# Side-chain swaps in a nanobody designed against a DUF6883 protein

The target is a DUF6883 domain-containing protein from Chromatiaceae, possibly represented here by a single domain. The binder is a 124-residue nanobody.

Target sequence: MKIPNYSNAVVEARKVADYLLSLKHPEGESKARFFLGWGFSRRRWQLLASALTKHAEENDYSAAIQGKHGTKYVVVGSISAPKGTTPPIKTIWMVDDEEEYPRLITAYPES

Starting nanobody: QVQLVESGGGLVQAGGSLTLSCVASGRTDSIAGMGWFRQAPGKEREFVAAINWLDGSTNYADSVKGRFTISRDDAKNTVYLQMNSLKPEETAVYYCAALVAVTPGYRPSLFDYWGQGTQVTVSS

Here is the predicted structure of the unmutated complex.
């Protein structure tokens, strides 16, 4: 089963360019080393963002965690990287009760 | 952190043409798409056209296909809307909008930045 409304998933520029691809972000640095190492770049952040929306489209969710204002969904699957590898990653999405489309919270390698 | 400034609106006779411009400034590297919406008095703001910033693909509302063309100038961070064969019912305030997220859709609620709007009036 896919996350709800996956065809309208949203990946914000600030989550990708300023976090997942930023070596200067204290909480994102370790994730950025992986994504940059796989060939993604801040200049072309849209490529990683597009790959993350495809990740949610192509893979079933493995967990749904209900909270006060919505539900978090965990998706596990491979991502196609610019260097030609297909590393496994985990993406986490929020679907607010009042907004019906998923928004990316974070992504990182699947251990 | 993106600012948008529209220009080119005005009064035009039915069947005439008009070109709208929208210049983006600020953190323009965060733009994933830009588009045009319009709002006639007493109606909801509606989608007109959008252009994807990565691959340059365009989308149009059915009501304007074949008559309107959206284009961009990357060097100037500018998008254009060429409007031909204008109809009186196309009288509206036209808004430029910028999308700073990747998403398949072009819904108004997904656009984070909006211009002030420019009035287009099509007289019969």
């Amino acid at each position: 089963m896919k996350i709800p409304n996956y065809s309208n998933a949203v990946v914000e520029a600030r989550k990708v360019a300023d976090y997942l691809l930023s070596l200067k972000h204290p909480e994102g640095e370790s994730k950025a080393r992986f994504f940059l190492g796989w060939g993604f770049s801040r200049r072309r952040w849209q490529l990683l963002a597009s790959a993350l929306t495809k990740h949610a489209e192509e893979n079933d969710y493995s967990a749904a965690i209900q909270g006060k204002h919505g539900t978090k969904y965990v998706v596990v699957g491979s991502i196609s990287a610019p260097k030609g590898t297909t590393p496994p990653i985990k993406t986490i999405w929020m679907v607010d009760d009042e907004e019906e489309y998923p928004r990316l919270i974070t992504a990182y390698p699947e251990s | 952190q993106v600012q948008l400034v529209e220009s080119g609106g005005g009064l035009v006779q039915a069947g005439g043409s008009l070109t709208l411009s929208c210049v983006a400034s600020g953190r323009t590297d965060s733009i994933a798409g830009m588009g045009w919406f319009r709002q006639a008095p007493g109606k909801e703001r509606e989608f007109v056209a959008a252009i994807n910033w990565l691959d340059g693909s365009t989308n149009y509302a059915d009501s304007v296909k074949g008559r309107f063309t959206i284009s961009r100038d990357d060097a100037k961070n500018t998008v254009y809307l060429q409007m031909n064969s204008l109809k009186p019912e196309e009288t509206a305030v036209y808004y430029c909008a910028a999308l700073v997220a990747v998403t398949p859709g072009y819904r108004p609620s997904l656009f984070d930045y909006w211009g002030q709007g420019t009035q287009v009036t099509v007289s019969s």

The target's site comprises a stretch from Ser7 to Asp18, a helical face from Trp45 to Glu57, and nearby residues including Tyr101. The nanobody meets it with all three binding loops, chiefly CDR1 and CDR3. Numbering is sequential along each chain and follows no antibody scheme.

All structures and binding effects described here are computed, and none is measured. Each variant is made from and compared with the template, the best design so far. Swaps carry forward only when a variant becomes the template.

## Val100→Ala

Val100, in the binder's CDR3, forms a backbone hydrogen bond with target Ala13. Shortening it to alanine is disfavored by the calculation. The bond survives, and binder Leu110 gains contact with target Val10, so the contacts do not explain the loss.

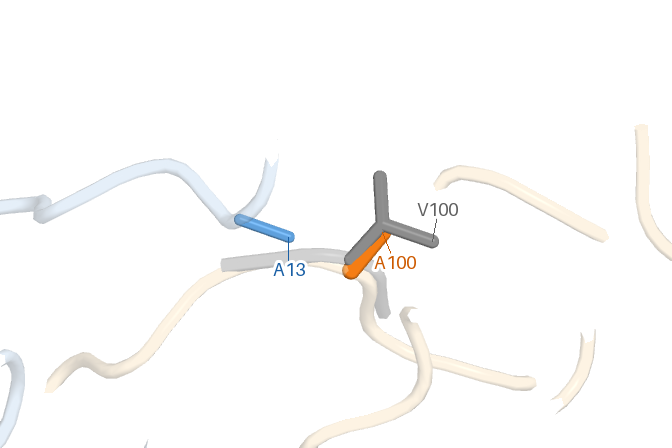
Val100→Ala beside target Ala13, with the old side chain gray, the new one orange and target residues blue. These views use one predicted model apiece and draw its polar contacts as dashes; the discussion ignores those that don't recur across predictions.

## Gly105→Leu

Binder Gly105, in CDR3, makes no lasting contact. Leucine here is predicted to strengthen binding, and this variant becomes the template. The new side chain lies against target Asn8 and Tyr101, probably covering surface that glycine leaves bare. Binder Arg107 also gains a salt bridge to target Glu100, while binder Pro104 leaves target Ser7.

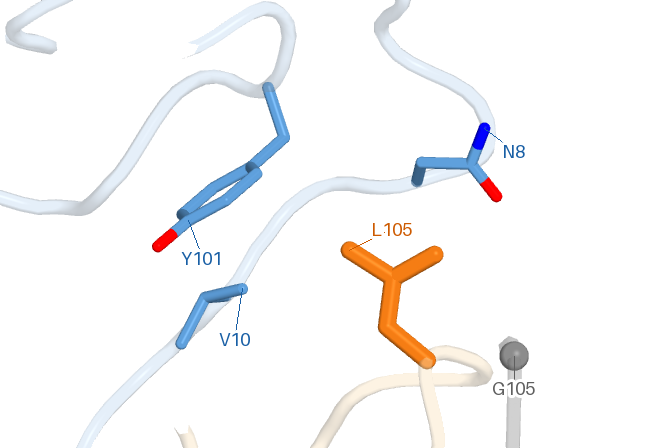
Gly105→Leu with target Asn8, Val10 and Tyr101.

## Arg27→His, Asp29→Arg and Ile31→Gly

In CDR1, Arg27 forms a salt bridge with target Asp18, despite the like charge of target Arg42 nearby. Asp29 and Ile31 make backbone hydrogen bonds to target Trp45 and Gln46, respectively. The triple swap scores below the template. All these bonds disappear, and CDR3 loses some packing, suggesting that CDR1 helps seat the neighboring loop.

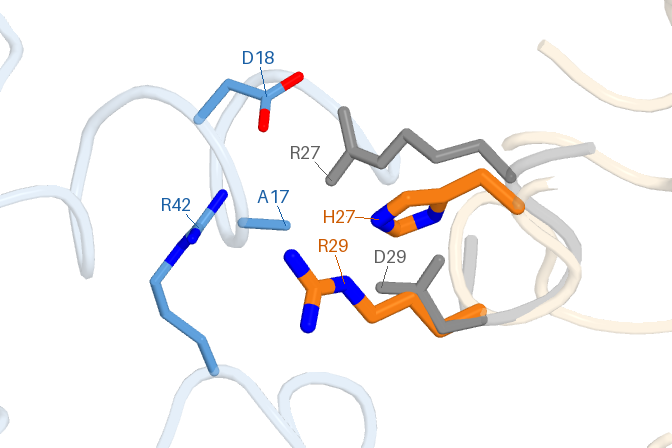
Asp29→Arg and Arg27→His with target Ala17, Asp18 and Arg42.

## Met34→Ile, Pro104→Arg and Tyr106→Leu

Of these binder residues, only Pro104 steadily touches the target, at Asn8. The calculation favors the combination, and all three swaps enter the template. Arg104 forms a salt bridge with target Glu57, while Ile34 and Leu106 stay out of contact. The charge pair is a plausible contributor, but the other swaps could act through loop shape.

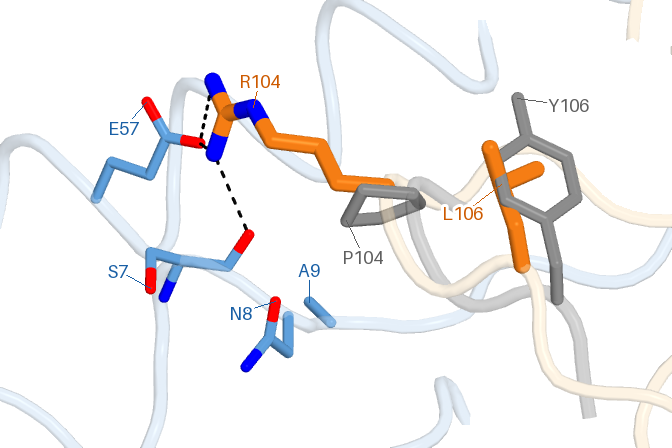
Pro104→Arg and Tyr106→Leu with target Ser7, Asn8, Ala9 and Glu57.

## Leu105→Tyr

Binder Leu105 rests against target Asn8 and Tyr101. With tyrosine in its place, predicted binding is essentially unchanged, and the template stands. The ring meets the same partners, and binder Arg104 adds contact with target Ser7. Leucine apparently already supplies the useful packing.

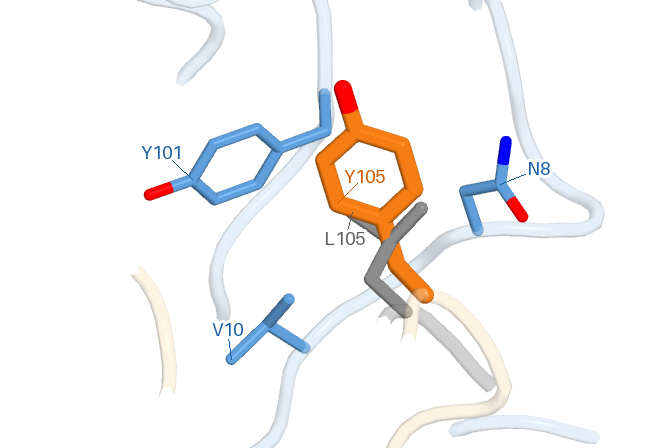
Leu105→Tyr with target Asn8, Val10 and Tyr101.

## Ile31→Leu and Arg104→Leu

Binder Ile31 holds target Gln46 through a backbone hydrogen bond, and Arg104 pairs with target Glu57. The double swap scores about level with the template and is not kept. Leu31 retains the bond, whereas Leu104 only grazes target Ser7 and Ala9. The salt bridge therefore seems dispensable, unless Leu31 offsets its loss.

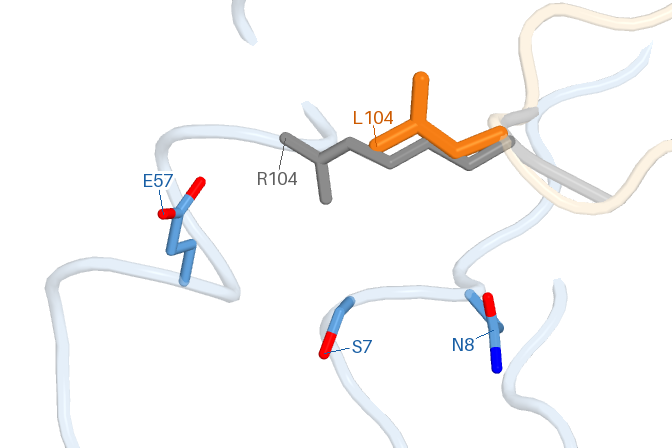
Arg104→Leu with target Ser7, Asn8 and Glu57.

## Ser30→Phe, Val102→Ile and Leu105→Arg

Binder Ser30 brushes target Ala13 and Trp45, and Leu105 covers target Asn8 and Tyr101. Binder Val102 bonds backbone to backbone with target Val11 and nestles against Trp45, Gln46 and Ala49. Together these swaps are predicted to weaken binding. Phe30 spreads over target Ala13, Arg14, Ala17 and Asp18, Ile102 keeps valine's contacts, and Arg105 trades packing for a salt bridge to target Glu100. That trade, or crowding at position 102, may outweigh the added surface.

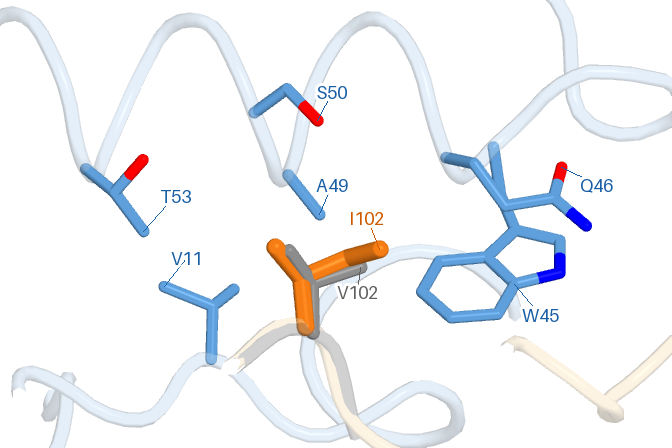
Val102→Ile with target Val11, Trp45, Gln46, Ala49, Ser50 and Thr53.

## Ala101→Pro and Leu105→Arg

Binder Ala101 touches target Glu12, while Leu105 contacts target Asn8 and Tyr101. Predicted binding is sharply reduced. Arg105 keeps leucine's partners, but Pro101 shifts to target Val10. CDR1 loses its salt bridge to target Asp18 and Ala32's contact with target Trp45, though binder Asp29 gains a backbone bond to target Gln46. Proline may distort the CDR3 segment whose backbone pairs with the target.

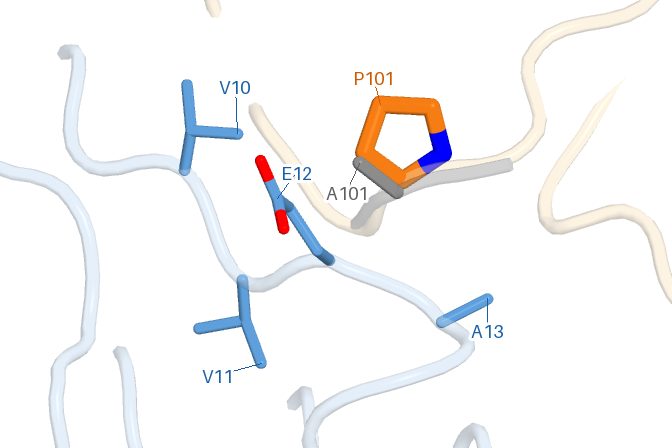
Ala101→Pro with target Val10, Val11, Glu12 and Ala13.

## Ser30→Thr, Leu105→Glu and Leu110→Phe

Binder Ser30 skims the target, Leu105 and Leu110 both lean on target Tyr101, and Leu105 also meets target Asn8. The calculation finds little difference, so the template is retained. Thr30 settles against target Ala13 and Phe110 extends to target Val10, but Glu105 keeps only a faint touch on Asn8. Gains and losses in packing may cancel.

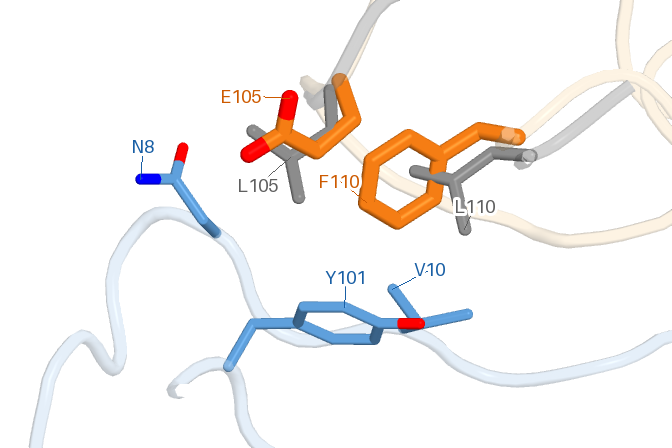
Leu110→Phe and Leu105→Glu with target Asn8, Val10 and Tyr101.

## Val102→Ile and Thr103→Ala

Binder Val102 sits between target Val11 and the Trp45 helix. Its neighbor Thr103 hydrogen-bonds to the backbone of target Ala9 and contacts Val10. This pair of swaps is predicted to destabilize the complex. Ile102 preserves valine's contacts, and Ala103 still touches Val10 but has no hydroxyl to bond with Ala9. That loss is a likely cause, although isoleucine may share the cost.

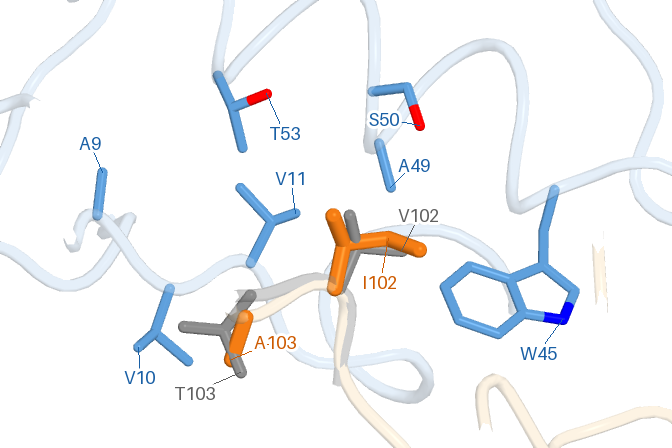
Val102→Ile and Thr103→Ala with target Ala9, Val10, Val11, Trp45, Ala49, Ser50 and Thr53.

## Ile31→Thr and Thr103→Arg

Binder Ile31 and Thr103 hydrogen-bond to target Gln46 and Ala9, respectively. The variant scores far below the template. Thr31 keeps its bond, but Arg103 retains only the contact with target Val10. Binder Val102 also parts from target Gln46, and Leu105 from target Tyr101, as though the long arginine displaces the loop.

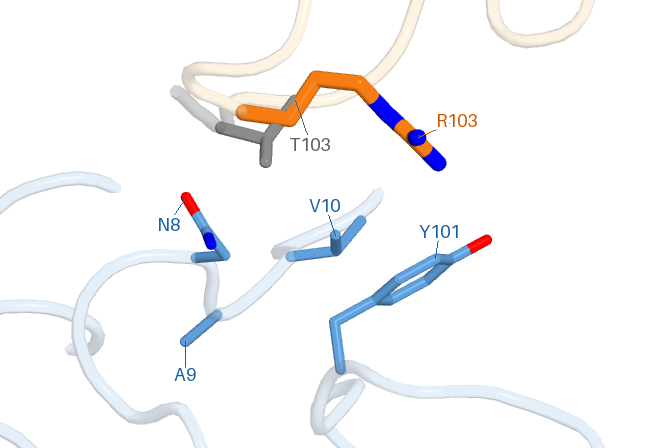
Thr103→Arg with target Asn8, Ala9, Val10 and Tyr101.

## Thr103→Leu and Arg107→Trp

Binder Thr103 engages target Ala9 and Val10, whereas Arg107, in this template, only glances off target Glu99 and Tyr101. The calculation strongly disfavors the pair. The nanobody cannot be placed reliably, so its new contacts are unknown. Leucine lacks threonine's hydroxyl, which may matter, but the bulky tryptophan could also be responsible.

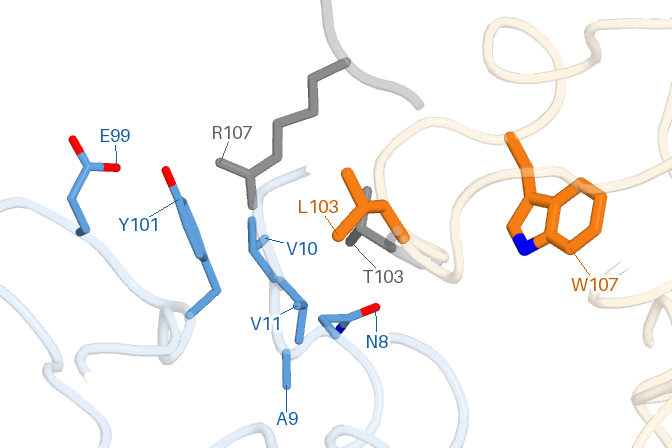
Thr103→Leu and Arg107→Trp with target Asn8, Ala9, Val10, Val11, Glu99 and Tyr101.

## Ile31→Lys and Val102→Gln

Binder Ile31 bonds to target Gln46, which Val102 also touches, along with target Trp45 and Ala49. Predicted binding is reduced. Both backbone bonds persist, but Gln102 leaves Trp45 and Gln46 to lie against target Ala49 and Ser50, and the salt bridge to target Asp18 breaks. A longer, polar side chain probably suits this largely nonpolar niche poorly, though lysine's share is unresolved.

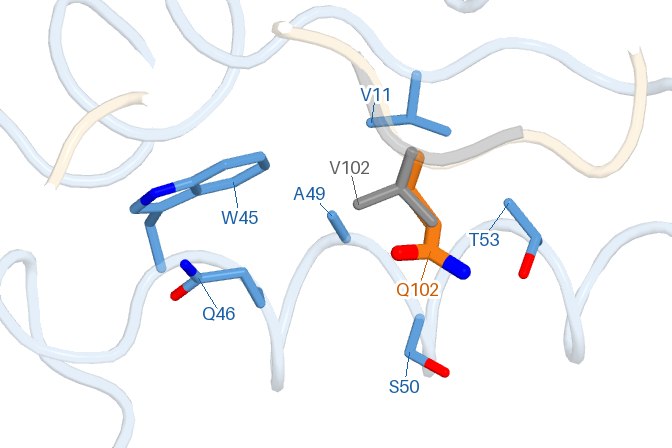
Val102→Gln with target Val11, Trp45, Gln46, Ala49, Ser50 and Thr53.

## Arg27→Phe and Arg104→Gly

These binder arginines form salt bridges with target Asp18 and Glu57, respectively. Replacing both is predicted to weaken binding. Phe27 finds no stable partner, and Gly104 scarcely reaches target Ser7, Asn8 and Ala9. Since the Leu104 variant tolerates losing the Glu57 bridge, the cost more likely reflects the missing Arg27 or glycine's flexibility.

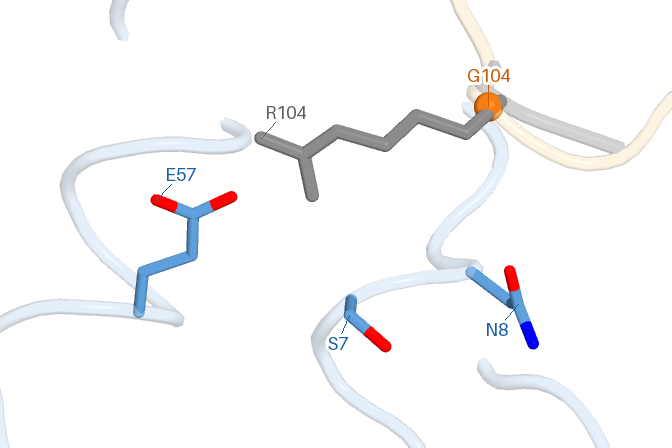
Arg104→Gly with target Ser7, Asn8 and Glu57.

## Leu54→Thr, Ala101→Pro and Arg107→Asn

Leu54, in CDR2, lies against target Gln46 and Leu47. Binder Ala101 touches target Glu12, and Arg107 is marginal to the interface. The combination is predicted to destabilize the complex greatly, and it yields no trustworthy binding geometry. Proline at 101 again accompanies a large loss, suggesting backbone strain, although it is never tested alone.

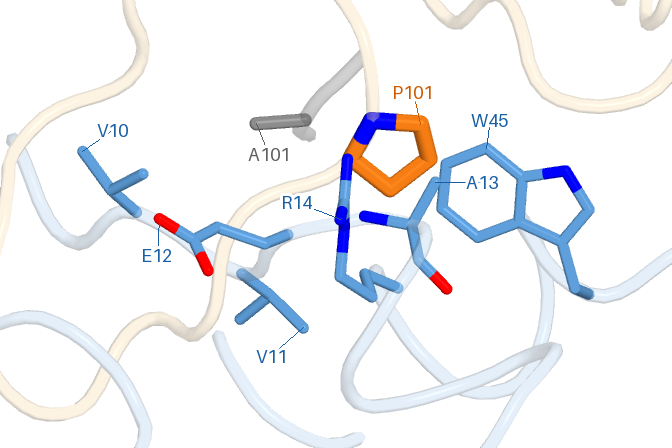
Ala101→Pro, with the variant laid onto the earlier design's pose, beside target Val10, Val11, Glu12, Ala13, Arg14 and Trp45.

## Leu105→Gln, Arg107→Phe and Leu110→Trp

All three binder residues border target Tyr101, Arg107 only loosely, and Leu105 also contacts target Asn8. This variant falls far below the template in the calculation. Gln105 exchanges packing for a hydrogen bond to Asn8, Phe107 makes no persistent contact, and Trp110 spans target Val10 and Tyr101. These changes hardly explain so large a loss, and the new rings may disturb CDR3's own conformation.

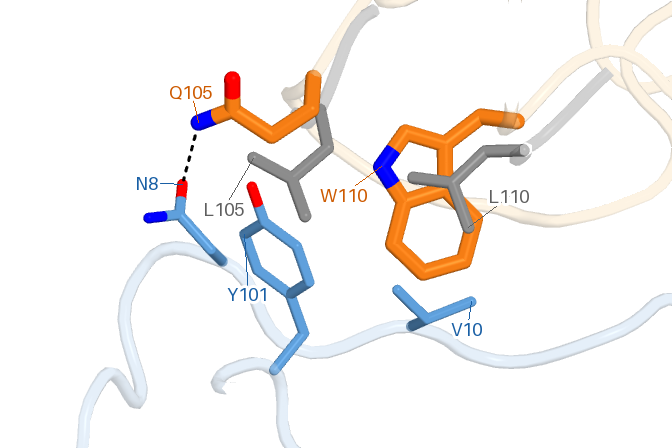
Leu110→Trp and Leu105→Gln with target Asn8, Val10 and Tyr101.

## Val100→Ala in the current template

Binder Val100 still pairs with the backbone of target Ala13. This time, alanine leaves predicted binding about the same, and valine stays. The backbone bond holds, although binder Arg27 loses its salt bridge to target Asp18. The swap's effect seems to depend on the surrounding loop, in a way the contacts do not reveal.

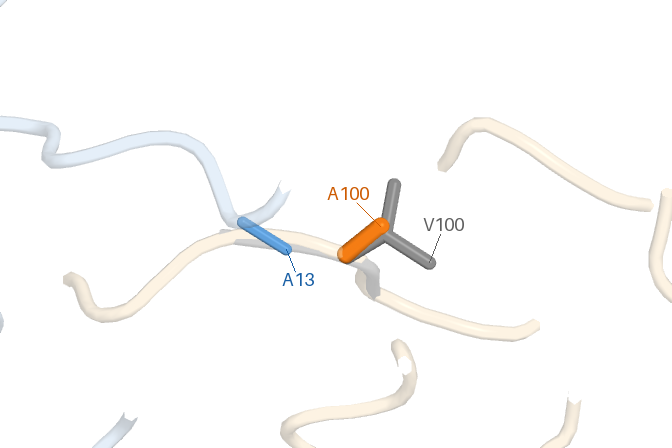
Val100→Ala with target Ala13.

## Ser30→Leu and Leu105→Val

Binder Ser30 makes only slight contact with target Ala13 and Trp45, while Leu105 sits against target Asn8 and Tyr101. Predicted binding is improved, and both swaps join the template. Leu30 lies against target Ala13 and Arg14, and Val105 keeps leucine's partners, although binder Ala101 leaves target Glu12. Added nonpolar contact at position 30 plausibly helps, but neither swap is isolated.

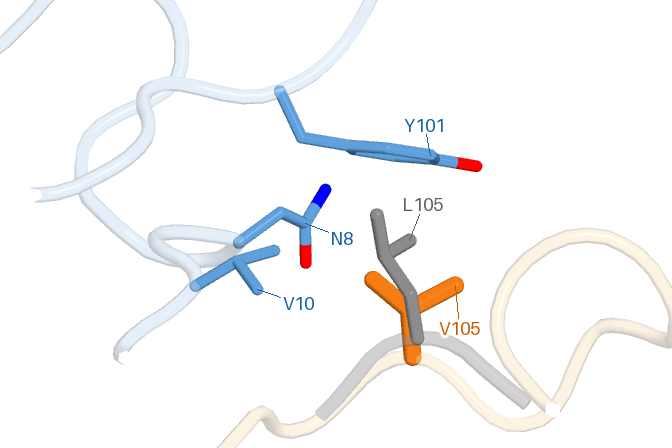
Leu105→Val with target Asn8, Val10 and Tyr101.

## The resulting design

The Leu30 and Val105 variant is the best overall. It scores far above the starting nanobody, and its interface is modelled with confidence. Relative to the start, it carries Ser30→Leu, Met34→Ile, Pro104→Arg, Gly105→Val and Tyr106→Leu.

Final nanobody: QVQLVESGGGLVQAGGSLTLSCVASGRTDLIAGIGWFRQAPGKEREFVAAINWLDGSTNYADSVKGRFTISRDDAKNTVYLQMNSLKPEETAVYYCAALVAVTRVLRPSLFDYWGQGTQVTVSS

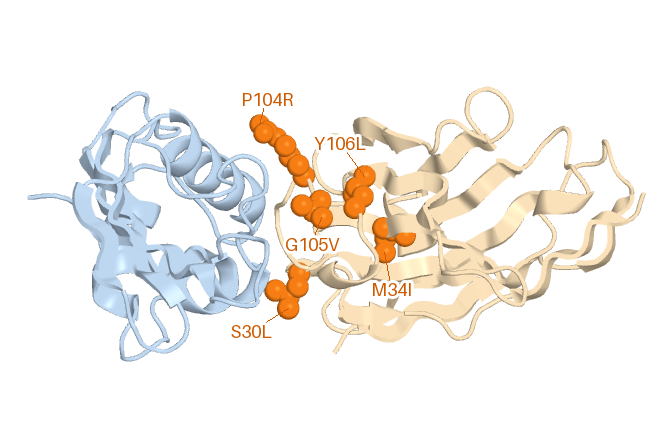
The whole final complex, with the target pale blue, the binder pale orange and side chains that differ from the start as orange spheres.

## What this target wants from a binder

The predictions favor a CDR3 whose backbone pairs with target Val11 and Ala13, through binder positions 102 and 100. They prefer compact, nonpolar valine at 102, against target Trp45, Gln46 and Ala49, and threonine at 103, which can hydrogen-bond to target Ala9. Position 105 benefits from a hydrophobic side chain over target Asn8 and Tyr101: leucine beats glycine, tyrosine matches leucine, and valine serves in the best design. Binder Arg104 reaches target Glu57 and the backbone of Ser7, but appears replaceable by leucine.

Outside CDR3, the favored design keeps Arg27 opposite target Asp18, backbone bonds from positions 29 and 31 to target Trp45 and Gln46, and leucines at 30 and 54 against the two helices.

The calculations argue against proline at binder position 101, longer side chains at 102, replacing Thr103 or Arg27, arginine at 105 and aromatic rings at 107. These cautions all come from combined swaps, so the cost of each alone remains uncertain.